Mutations in an antibody Fv designed against an AsnC/Lrp family protein

The target was a bacterial regulatory protein of the AsnC/Lrp family: MEARAYVLIEAESGKIGEVLTALRAIDGLIAVDAVTGPYDIVATVQTPDPRQIGRLVMSEIHAISGIKRTITCMVIG

The starting Fv, with heavy (H:) and light (L:) chains each numbered sequentially, was: VH: QVQLVQSGAEVKKPGASVKVSCKASGYTFTYYFMHWVRQAPGQGLEWMGYIYIGVGKTKYNEKFRGKATMTSDTSASTAYMELSSLRSDDTAVYYCARREFVSGYLDYWGQGTTVTVSS VL: DIVMTQSPSTLSASVGDRVTITCKASQDIKNELAWYQQKPGKAPKLLISDATTLQSGVPSRFSGSGSGTEFTLTISSLQPDDFATYFCQQHMKGLFTFGQGTKLEIK

Predicted complex (target, then binder):
Amino acid sequence: MEARAYVLIEAESGKIGEVLTALRAIDGLIAVDAVTGPYDIVATVQTPDPRQIGRLVMSEIHAISGIKRTITCMVIG
Amino acid sequence: QVQLVQSGAEVKKPGASVKVSCKASGYTFTYYFMHWVRQAPGQGLEWMGYIYIGVGKTKYNEKFRGKATMTSDTSASTAYMELSSLRSDDTAVYYCARREFVSGYLDYWGQGTTVTVSS
Amino acid sequence: DIVMTQSPSTLSASVGDRVTITCKASQDIKNELAWYQQKPGKAPKLLISDATTLQSGVPSRFSGSGSGTEFTLTISSLQPDDFATYFCQQHMKGLFTFGQGTKLEIK
């Protein structure tokens, strides 16, 4: 069963470009988009193993300099 | 036990194509990336690209874009790498190598497939 | 692209010696570096991940150190089984680049 999540990312002031570039280098992300609204970036994770989403967020996304906070929204429908 | 078994040696003429296979066992094939790395005679290792098996996403070293095509057959637990328009400087050993989803290192390697391109 | 430069290209040493192989990155790669051992006619074998993490089954005489742009693989007491070629590899920014290799030969 495949798992999908959207990671909503808020970047530090002036850091959106740098954060976008770093996120787009993460091979486990299938999409990275700059967006309007309360967050700056939405990253899409898709994996057959739902346990991998938490590992990717903690070990790769949170390691990026310039991120203020993230919220992971698991797809349930 | 994780195992990657590659297809046998190939001898080809310039202009031909070759498709190398890499059969995986001992782990959940769709959870991992499969990388391809080449080594020309007497030379070092050169990264060619990967396929994310469970998703089908590919990424190529730009040097090999249009030259190499990476695919998989999940029902056969087998990854493939095809080289087109072969030239003599494509003579090398080609390795498949597995990468875990959130790592940047290649933890298991196939035994290698020698491709020789000669007239 | 990030260029990985190993030194020396060839190293001659005796059983029991302490040997050091250096890998220099053209840019800061933090700790995103791996070391591999390759014997003639064989596939590479992962020794060290993330600059310092020894892989399961790898003898404790192997160690890795460094961060940023300069990294070192050390073998504390060289054994006959250690004569091989060693490669470093970086994985920063979604690209994979190997050093040119260091051939470790018996003196």
């Amino acid at each position: 069963m495949e798992a999908r999540a959207y990671v909503l990312i808020e970047a530090e002031s002036g850091k959106i470009g740098e954060v976008l570039t770093a996120l787009r280098a993460i091979d486990g992300l299938i999409a990275v988009d700059a967006v309007t609204g309360p967050y700056d970036i939405v990253a899409t994770v898709q994996t057959p193993d739902p346990r991998q989403i938490g590992r990717l967020v903690m070990s790769e996304i949170h390691a990026i300099s310039g991120i203020k906070r993230t919220i992971t929204c698991m797809v349930i429908g | 036990q994780v195992q990657l078994v590659q297809s046998g040696a190939e001898v080809k003429k310039p202009g031909a194509s070759v498709k190398v296979s890499c059969k995986a066992s001992g782990y959940t094939f769709t959870y991992y990336f499969m990388h391809w790395v080449r080594q020309a005679p007497g030379q070092g290792l050169e990264w060619m690209g990967y396929i994310y098996i469970g998703v089908g996403k590919t990424k190529y070293n730009e040097k090999f874009r249009g030259k190499a095509t990476m695919t998989s057959d999940t029902s056969a637990s087998t990854a493939y790498m095809e080289l087109s328009s072969l030239r003599s400087d494509d003579t090398a050993v080609y390795y498949c190598a597995r990468r875990e989803f959130v790592s940047g290192y290649l933890d298991y390697w196939g035994q290698g497939t020698t491709v020789t391109v000669s007239s | 692209d990030i260029v990985m430069t190993q030194s020396p290209s060839t190293l001659s040493a005796s059983v029991g010696d302490r040997v050091t192989i250096t890998c220099k990155a053209s840019q800061d790669i933090k700790n995103e570096l791996a070391w591999y051992q390759q014997k003639p006619g064989k596939a590479p074998k992962l020794l060290i991940s993330d600059a310092t993490t020894l892989q399961s089954g790898v003898p404790s005489r192997f160690s890795g150190s460094g961060s940023g742009t300069e990294f070192t693989l050390t073998i504390s007491s060289l054994q006959p089984d250690d004569f091989a070629t060693y490669f470093c590899q970086q994985h920063m920014k979604g690209l994979f680049t190997f050093g040119q290799g260091t051939k470790l030969e018996i003196k």

Every structure and binding outcome described here was predicted by computation rather than measured.

1. The starting design served as the first reference. Its H:Phe33, in CDR-H1, lay against target Asp27, and the mutation was H:Phe33 to Lys. Predicted affinity decreased sharply, so Phe stayed. The variant could not be placed reliably on the target, suggesting that a complementary charge was no substitute for the ring's packing.

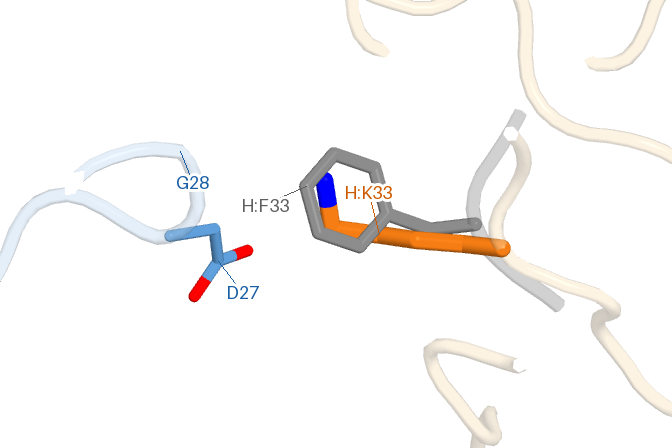
H:Phe33 to Lys beside target Asp27 and Gly28, with the old side chain gray, the new one orange and target residues blue. Throughout, dashed lines are the polar contacts of just the one model drawn; the discussion ignores those that don't recur across predictions.

2. H:Glu100 to Gln altered a CDR-H3 residue that formed a salt bridge with target Arg55. The calculation disfavored the mutation, and it was dropped. No dependable binding geometry emerged. Gln has nearly the shape of Glu, so losing the charge was the likely cause.

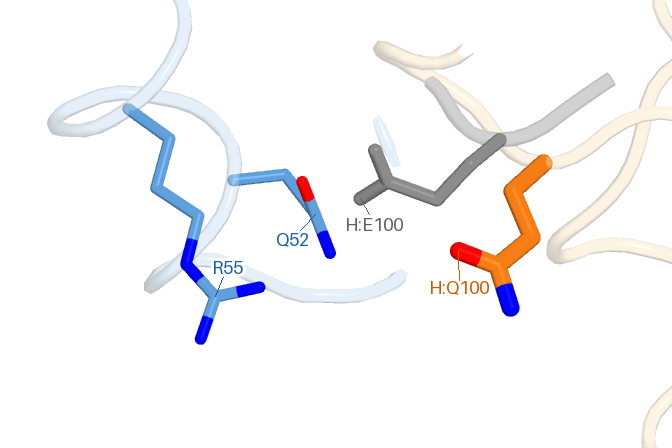
H:Glu100 to Gln, with target Gln52 and Arg55.

3. This round combined H:Tyr31 to Gly in CDR-H1 with H:Gly104 to His in CDR-H3. The tyrosine had rested on target Pro48 and Asp49, while H:Gly104 had no stable contact. The pair was predicted to boost binding greatly and became the reference. H:Gly31 only grazed target Pro48, and H:His104 hydrogen-bonded to target Glu60, on a helix. Relief of crowding, the added bond or both may have been responsible.

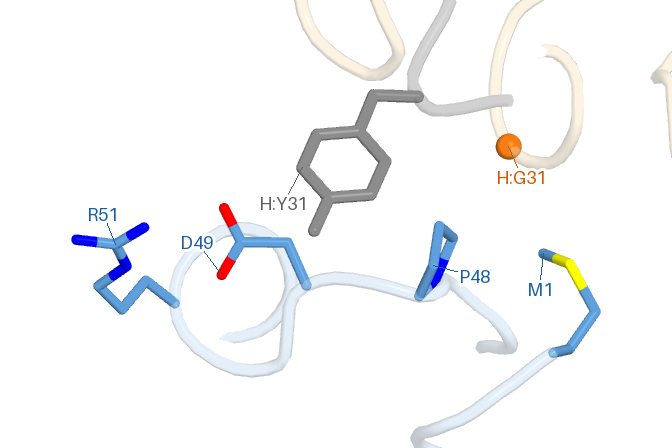
H:Tyr31 to Gly, with target Met1, Pro48, Asp49 and Arg51.

4. H:Arg99 to Thr replaced a CDR-H3 side chain that both pressed against target Asp27 and paired with its charge. This was predicted to be very harmful, and Arg was retained. The modelled placement became uncertain. Short, neutral Thr presumably could neither reach that loop aspartate nor offset its charge.

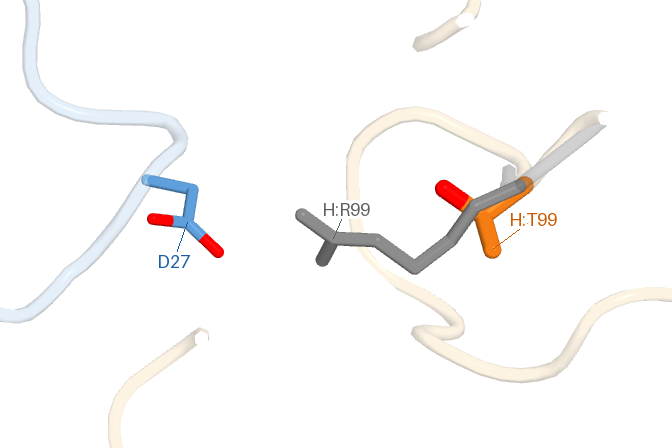
H:Arg99 to Thr, superimposed on the reference pose, with target Asp27.

5. In CDR-L1, L:Glu32 to Arg reversed the charge of a residue with no persistent target contact. Predicted affinity increased, and the mutation was carried forward. L:Arg32 formed a salt bridge with target Glu60. A long cation probably suited this acidic spot better than a second carboxylate did.

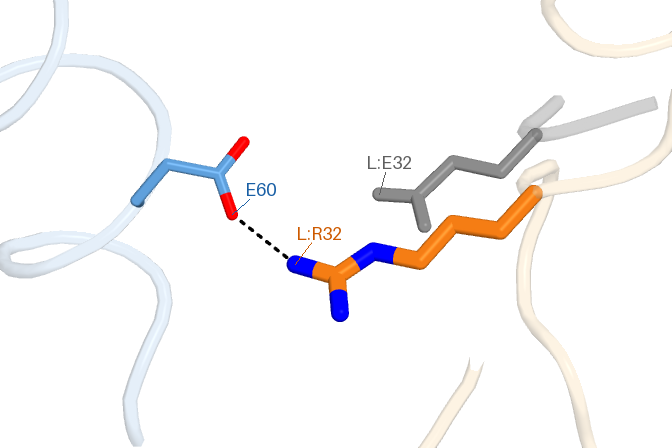
L:Glu32 to Arg, with target Glu60.

6. H:Lys59 to Leu, in CDR-H2, came with H:Phe101 to Tyr, in CDR-H3. The lysine had made a salt bridge with target Asp27, and the phenylalanine had nestled among target Gly28, Val45, Thr47, Gln52 and Leu56. The calculation strongly disfavored the pair, leaving the reference unchanged. H:Leu59 scarcely reached the aspartate. H:Tyr101 hydrogen-bonded to the backbone of target Gly28 and kept the ring's contacts except Val45. The missing charge, a hydroxyl in a partly nonpolar site, or both could have carried the cost.

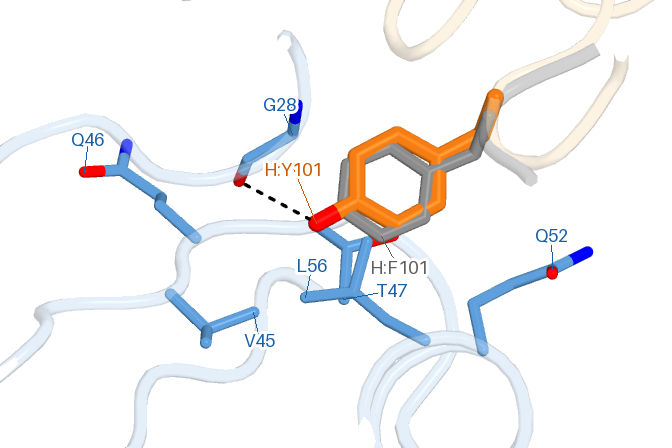
H:Phe101 to Tyr, with target Gly28, Val45, Thr47, Gln52 and Leu56.

7. H:Phe101 to His changed the same nestled ring, this time alone. It was predicted to be highly deleterious and was discarded. His still met target Gly28, Thr47 and Leu56 but no longer Val45 or Gln52, and the salt bridge from H:Lys59 to target Asp27 disappeared. The smaller, more polar ring probably filled the site less well and unsettled nearby contacts.

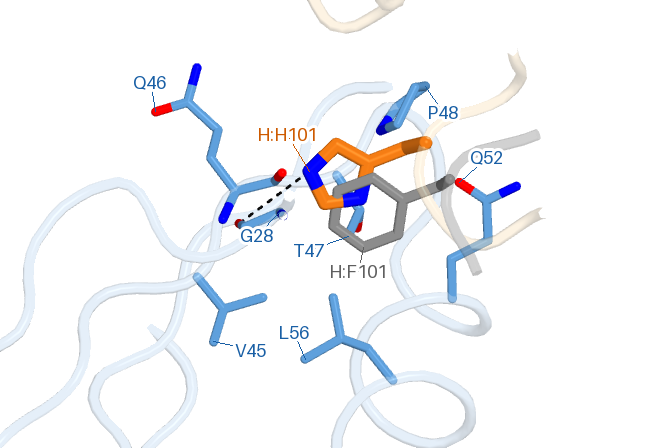
H:Phe101 to His, with target Gly28, Val45, Thr47, Gln52 and Leu56.

8. H:Arg99 to Asn was paired with L:Gly94 to Val in CDR-L3. The arginine had held target Asp27 through packing and a salt bridge, whereas the glycine had just brushed target Ala25. Predicted affinity decreased steeply, and neither mutation was kept. The complex could not be modelled with confidence. Given round 4, losing the arginine may have been enough, although the valine's effect was not separated.

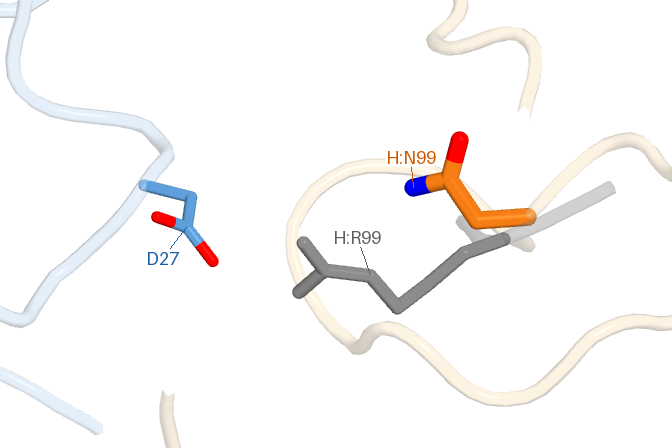
H:Arg99 to Asn, with target Asp27.

9. H:Ser103 to Ala removed a hydroxyl from a CDR-H3 residue that did not consistently touch the target. The mutation was predicted to be neutral, and the reference kept Ser. Ala made no lasting contact either, so the hydroxyl seemed to contribute little.

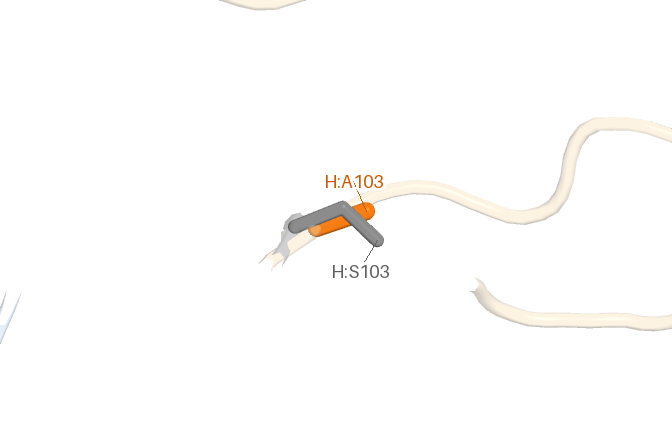
H:Ser103 to Ala, with no target residue near enough to draw.

10. H:Phe33 to Pro and L:Arg32 to His replaced, respectively, the ring against target Asp27 and the salt-bridge partner of target Glu60. Together they were predicted to diminish binding severely, and both were dropped. No trustworthy arrangement of the complex was found. Pro lacks the aromatic face and His is mostly uncharged, so either could have contributed.

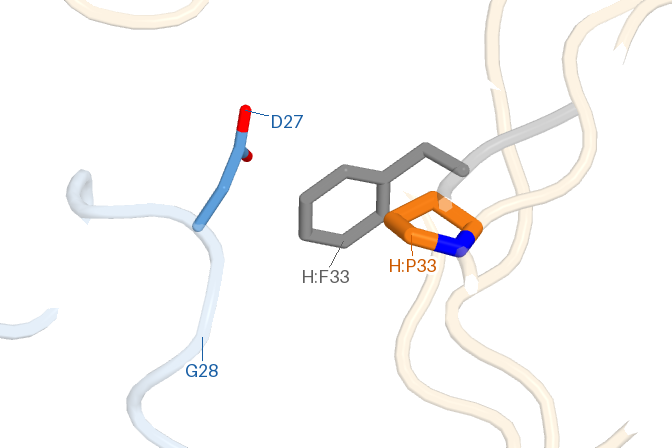
H:Phe33 to Pro, with target Asp27 and Gly28.

11. H:Phe33 to Arg and H:Phe101 to Tyr altered the ring on target Asp27 and the ring beside target Val45 and Leu56. The combination was predicted to be very harmful, so both phenylalanines remained. Its placement was too uncertain to assign contacts. Each mutation echoed an earlier disfavored variant, but their effects could not be told apart here.

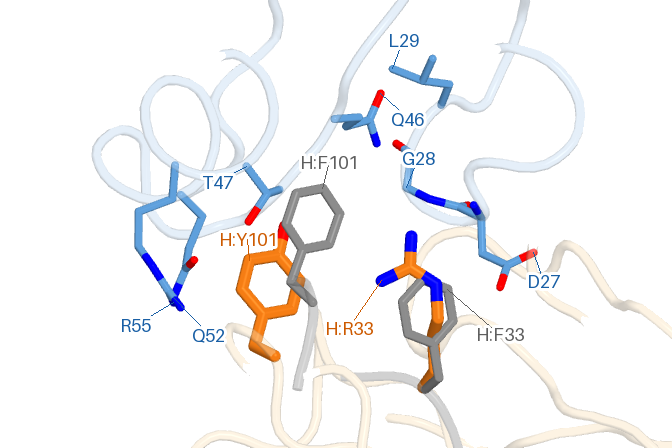
H:Phe33 to Arg and H:Phe101 to Tyr, superimposed on the reference pose, with target Asp27, Gly28, Thr47 and Gln52.

12. L:Lys30 to Ile changed a CDR-L1 residue in glancing contact with target Ala63. It was predicted to be harmless but offered no gain, and Lys stayed. Ile had no regular contact with the target, suggesting that this peripheral touch mattered little.

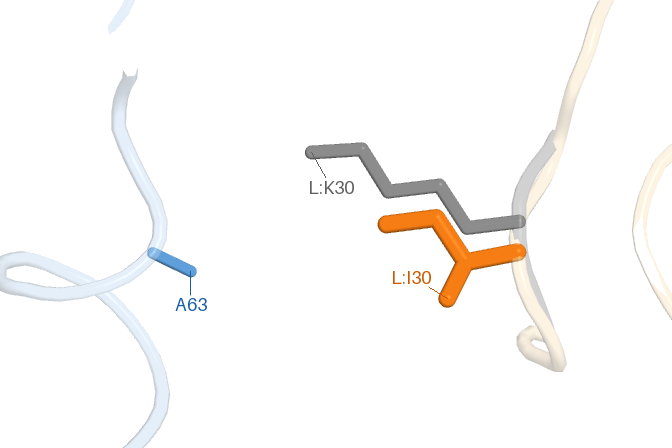
L:Lys30 to Ile, with target Ala63.

13. H:Gly31 to Ile added a branched side chain where the reference only skimmed target Pro48. The calculation heavily disfavored it, and Gly was retained. Ile packed against that proline, and H:Glu100 regained a salt bridge to target Arg55 that the reference lacked, but H:Phe101 lost target Val45 and Thr47. Bulk here may have shifted the Fv at the expense of more valuable packing, a reading also consistent with the removal of Tyr in round 3.

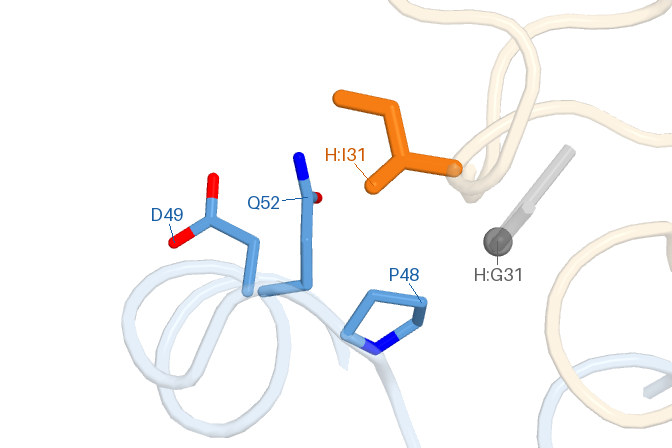
H:Gly31 to Ile, with target Pro48, Asp49 and Gln52.

14. H:Ile53 to Pro changed a CDR-H2 residue without sustained target contact. It was predicted to be beneficial and entered the reference. Pro did not engage the target either, but in CDR-H1, H:Thr28 now leaned on target Pro48 and H:Thr30 hydrogen-bonded to target Glu2. The effect appeared indirect, with proline's restricted backbone perhaps helping to position the neighboring loop.

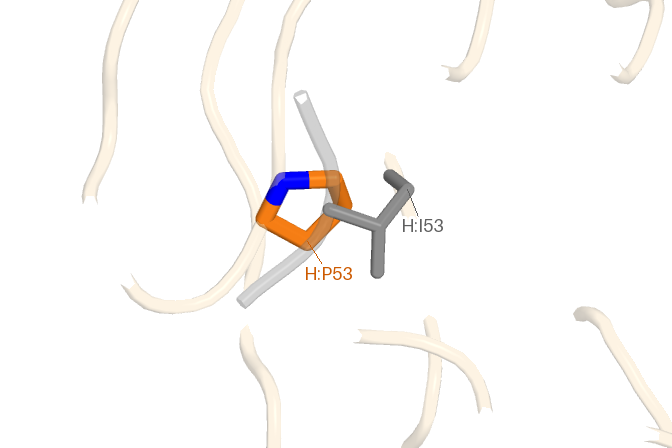
H:Ile53 to Pro, with no target residue near enough to draw.

15. H:Tyr52 to His, in CDR-H2, accompanied H:Val102 to Leu, in CDR-H3. The tyrosine had lain against target Ile30 and hydrogen-bonded to the backbone of target Gln46, while the valine had touched target Arg55 and Leu56. Predicted affinity decreased greatly, and the reference stood. H:His52 made no stable contact, whereas H:Leu102 kept the valine's partners. Elsewhere, H:Lys57 gained a hydrogen bond to the backbone of target Ile26 and H:Phe101 traded target Val45 for Pro48, while H:Thr28 lost that proline and H:His104 lost its bond to target Glu60. Losing the tyrosine's contacts was a plausible cause, though the larger Leu may also have displaced the interface.

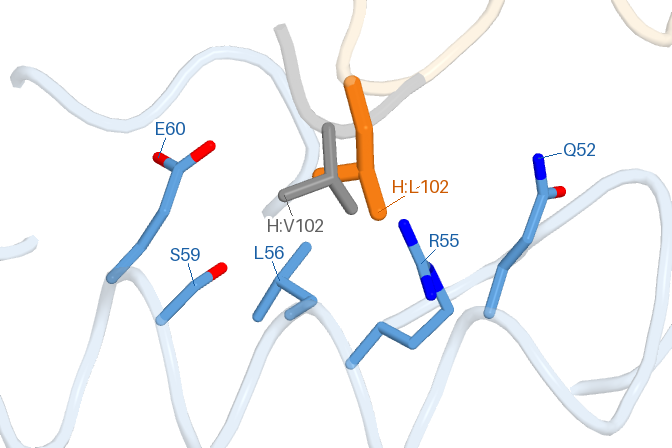
H:Val102 to Leu, with target Gln52, Arg55, Leu56, Ser59 and Glu60.

The best design was the reference from round 14, carrying H:Gly31, H:Pro53, H:His104 and L:Arg32. It was strongly favored over the start by the calculation, and its interface was modelled with confidence.

Its sequence was: VH: QVQLVQSGAEVKKPGASVKVSCKASGYTFTGYFMHWVRQAPGQGLEWMGYIYPGVGKTKYNEKFRGKATMTSDTSASTAYMELSSLRSDDTAVYYCARREFVSHYLDYWGQGTTVTVSS VL: DIVMTQSPSTLSASVGDRVTITCKASQDIKNRLAWYQQKPGKAPKLLISDATTLQSGVPSRFSGSGSGTEFTLTISSLQPDDFATYFCQQHMKGLFTFGQGTKLEIK

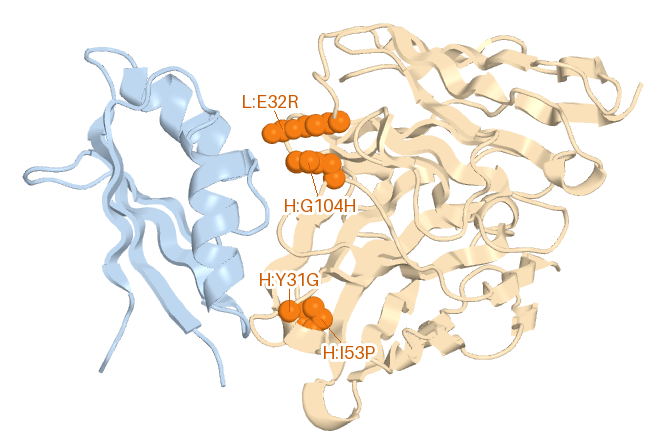
The final complex, with the target pale blue, the Fv pale orange and side chains that differ from the start as orange spheres.

The predictions favored a binder that surrounded target Asp27 with cations (H:Arg99, H:Lys59), aromatic packing (H:Phe33, H:Tyr50) and hydrogen bonds (H:Tyr50, L:His91). Nearby, they favored the nonpolar ring of H:Phe101 reaching target Val45 and Leu56, with H:Val102 against the helix and H:Tyr52 spanning the strand residues Ile30 and Gln46 of the target. Target Glu60 was best served by a cation and a hydrogen-bond donor, L:Arg32 and H:His104. Compact H:Gly31 and rigid H:Pro53 seemed to help these contacts fit together.

The predictions argued against replacing H:Phe33, even with a cation, shortening and neutralizing H:Arg99, making H:Phe101 more polar or adding bulk at H:Gly31. They also favored keeping H:Glu100 acidic, at least in the starting design, although its salt bridge was absent from the final model.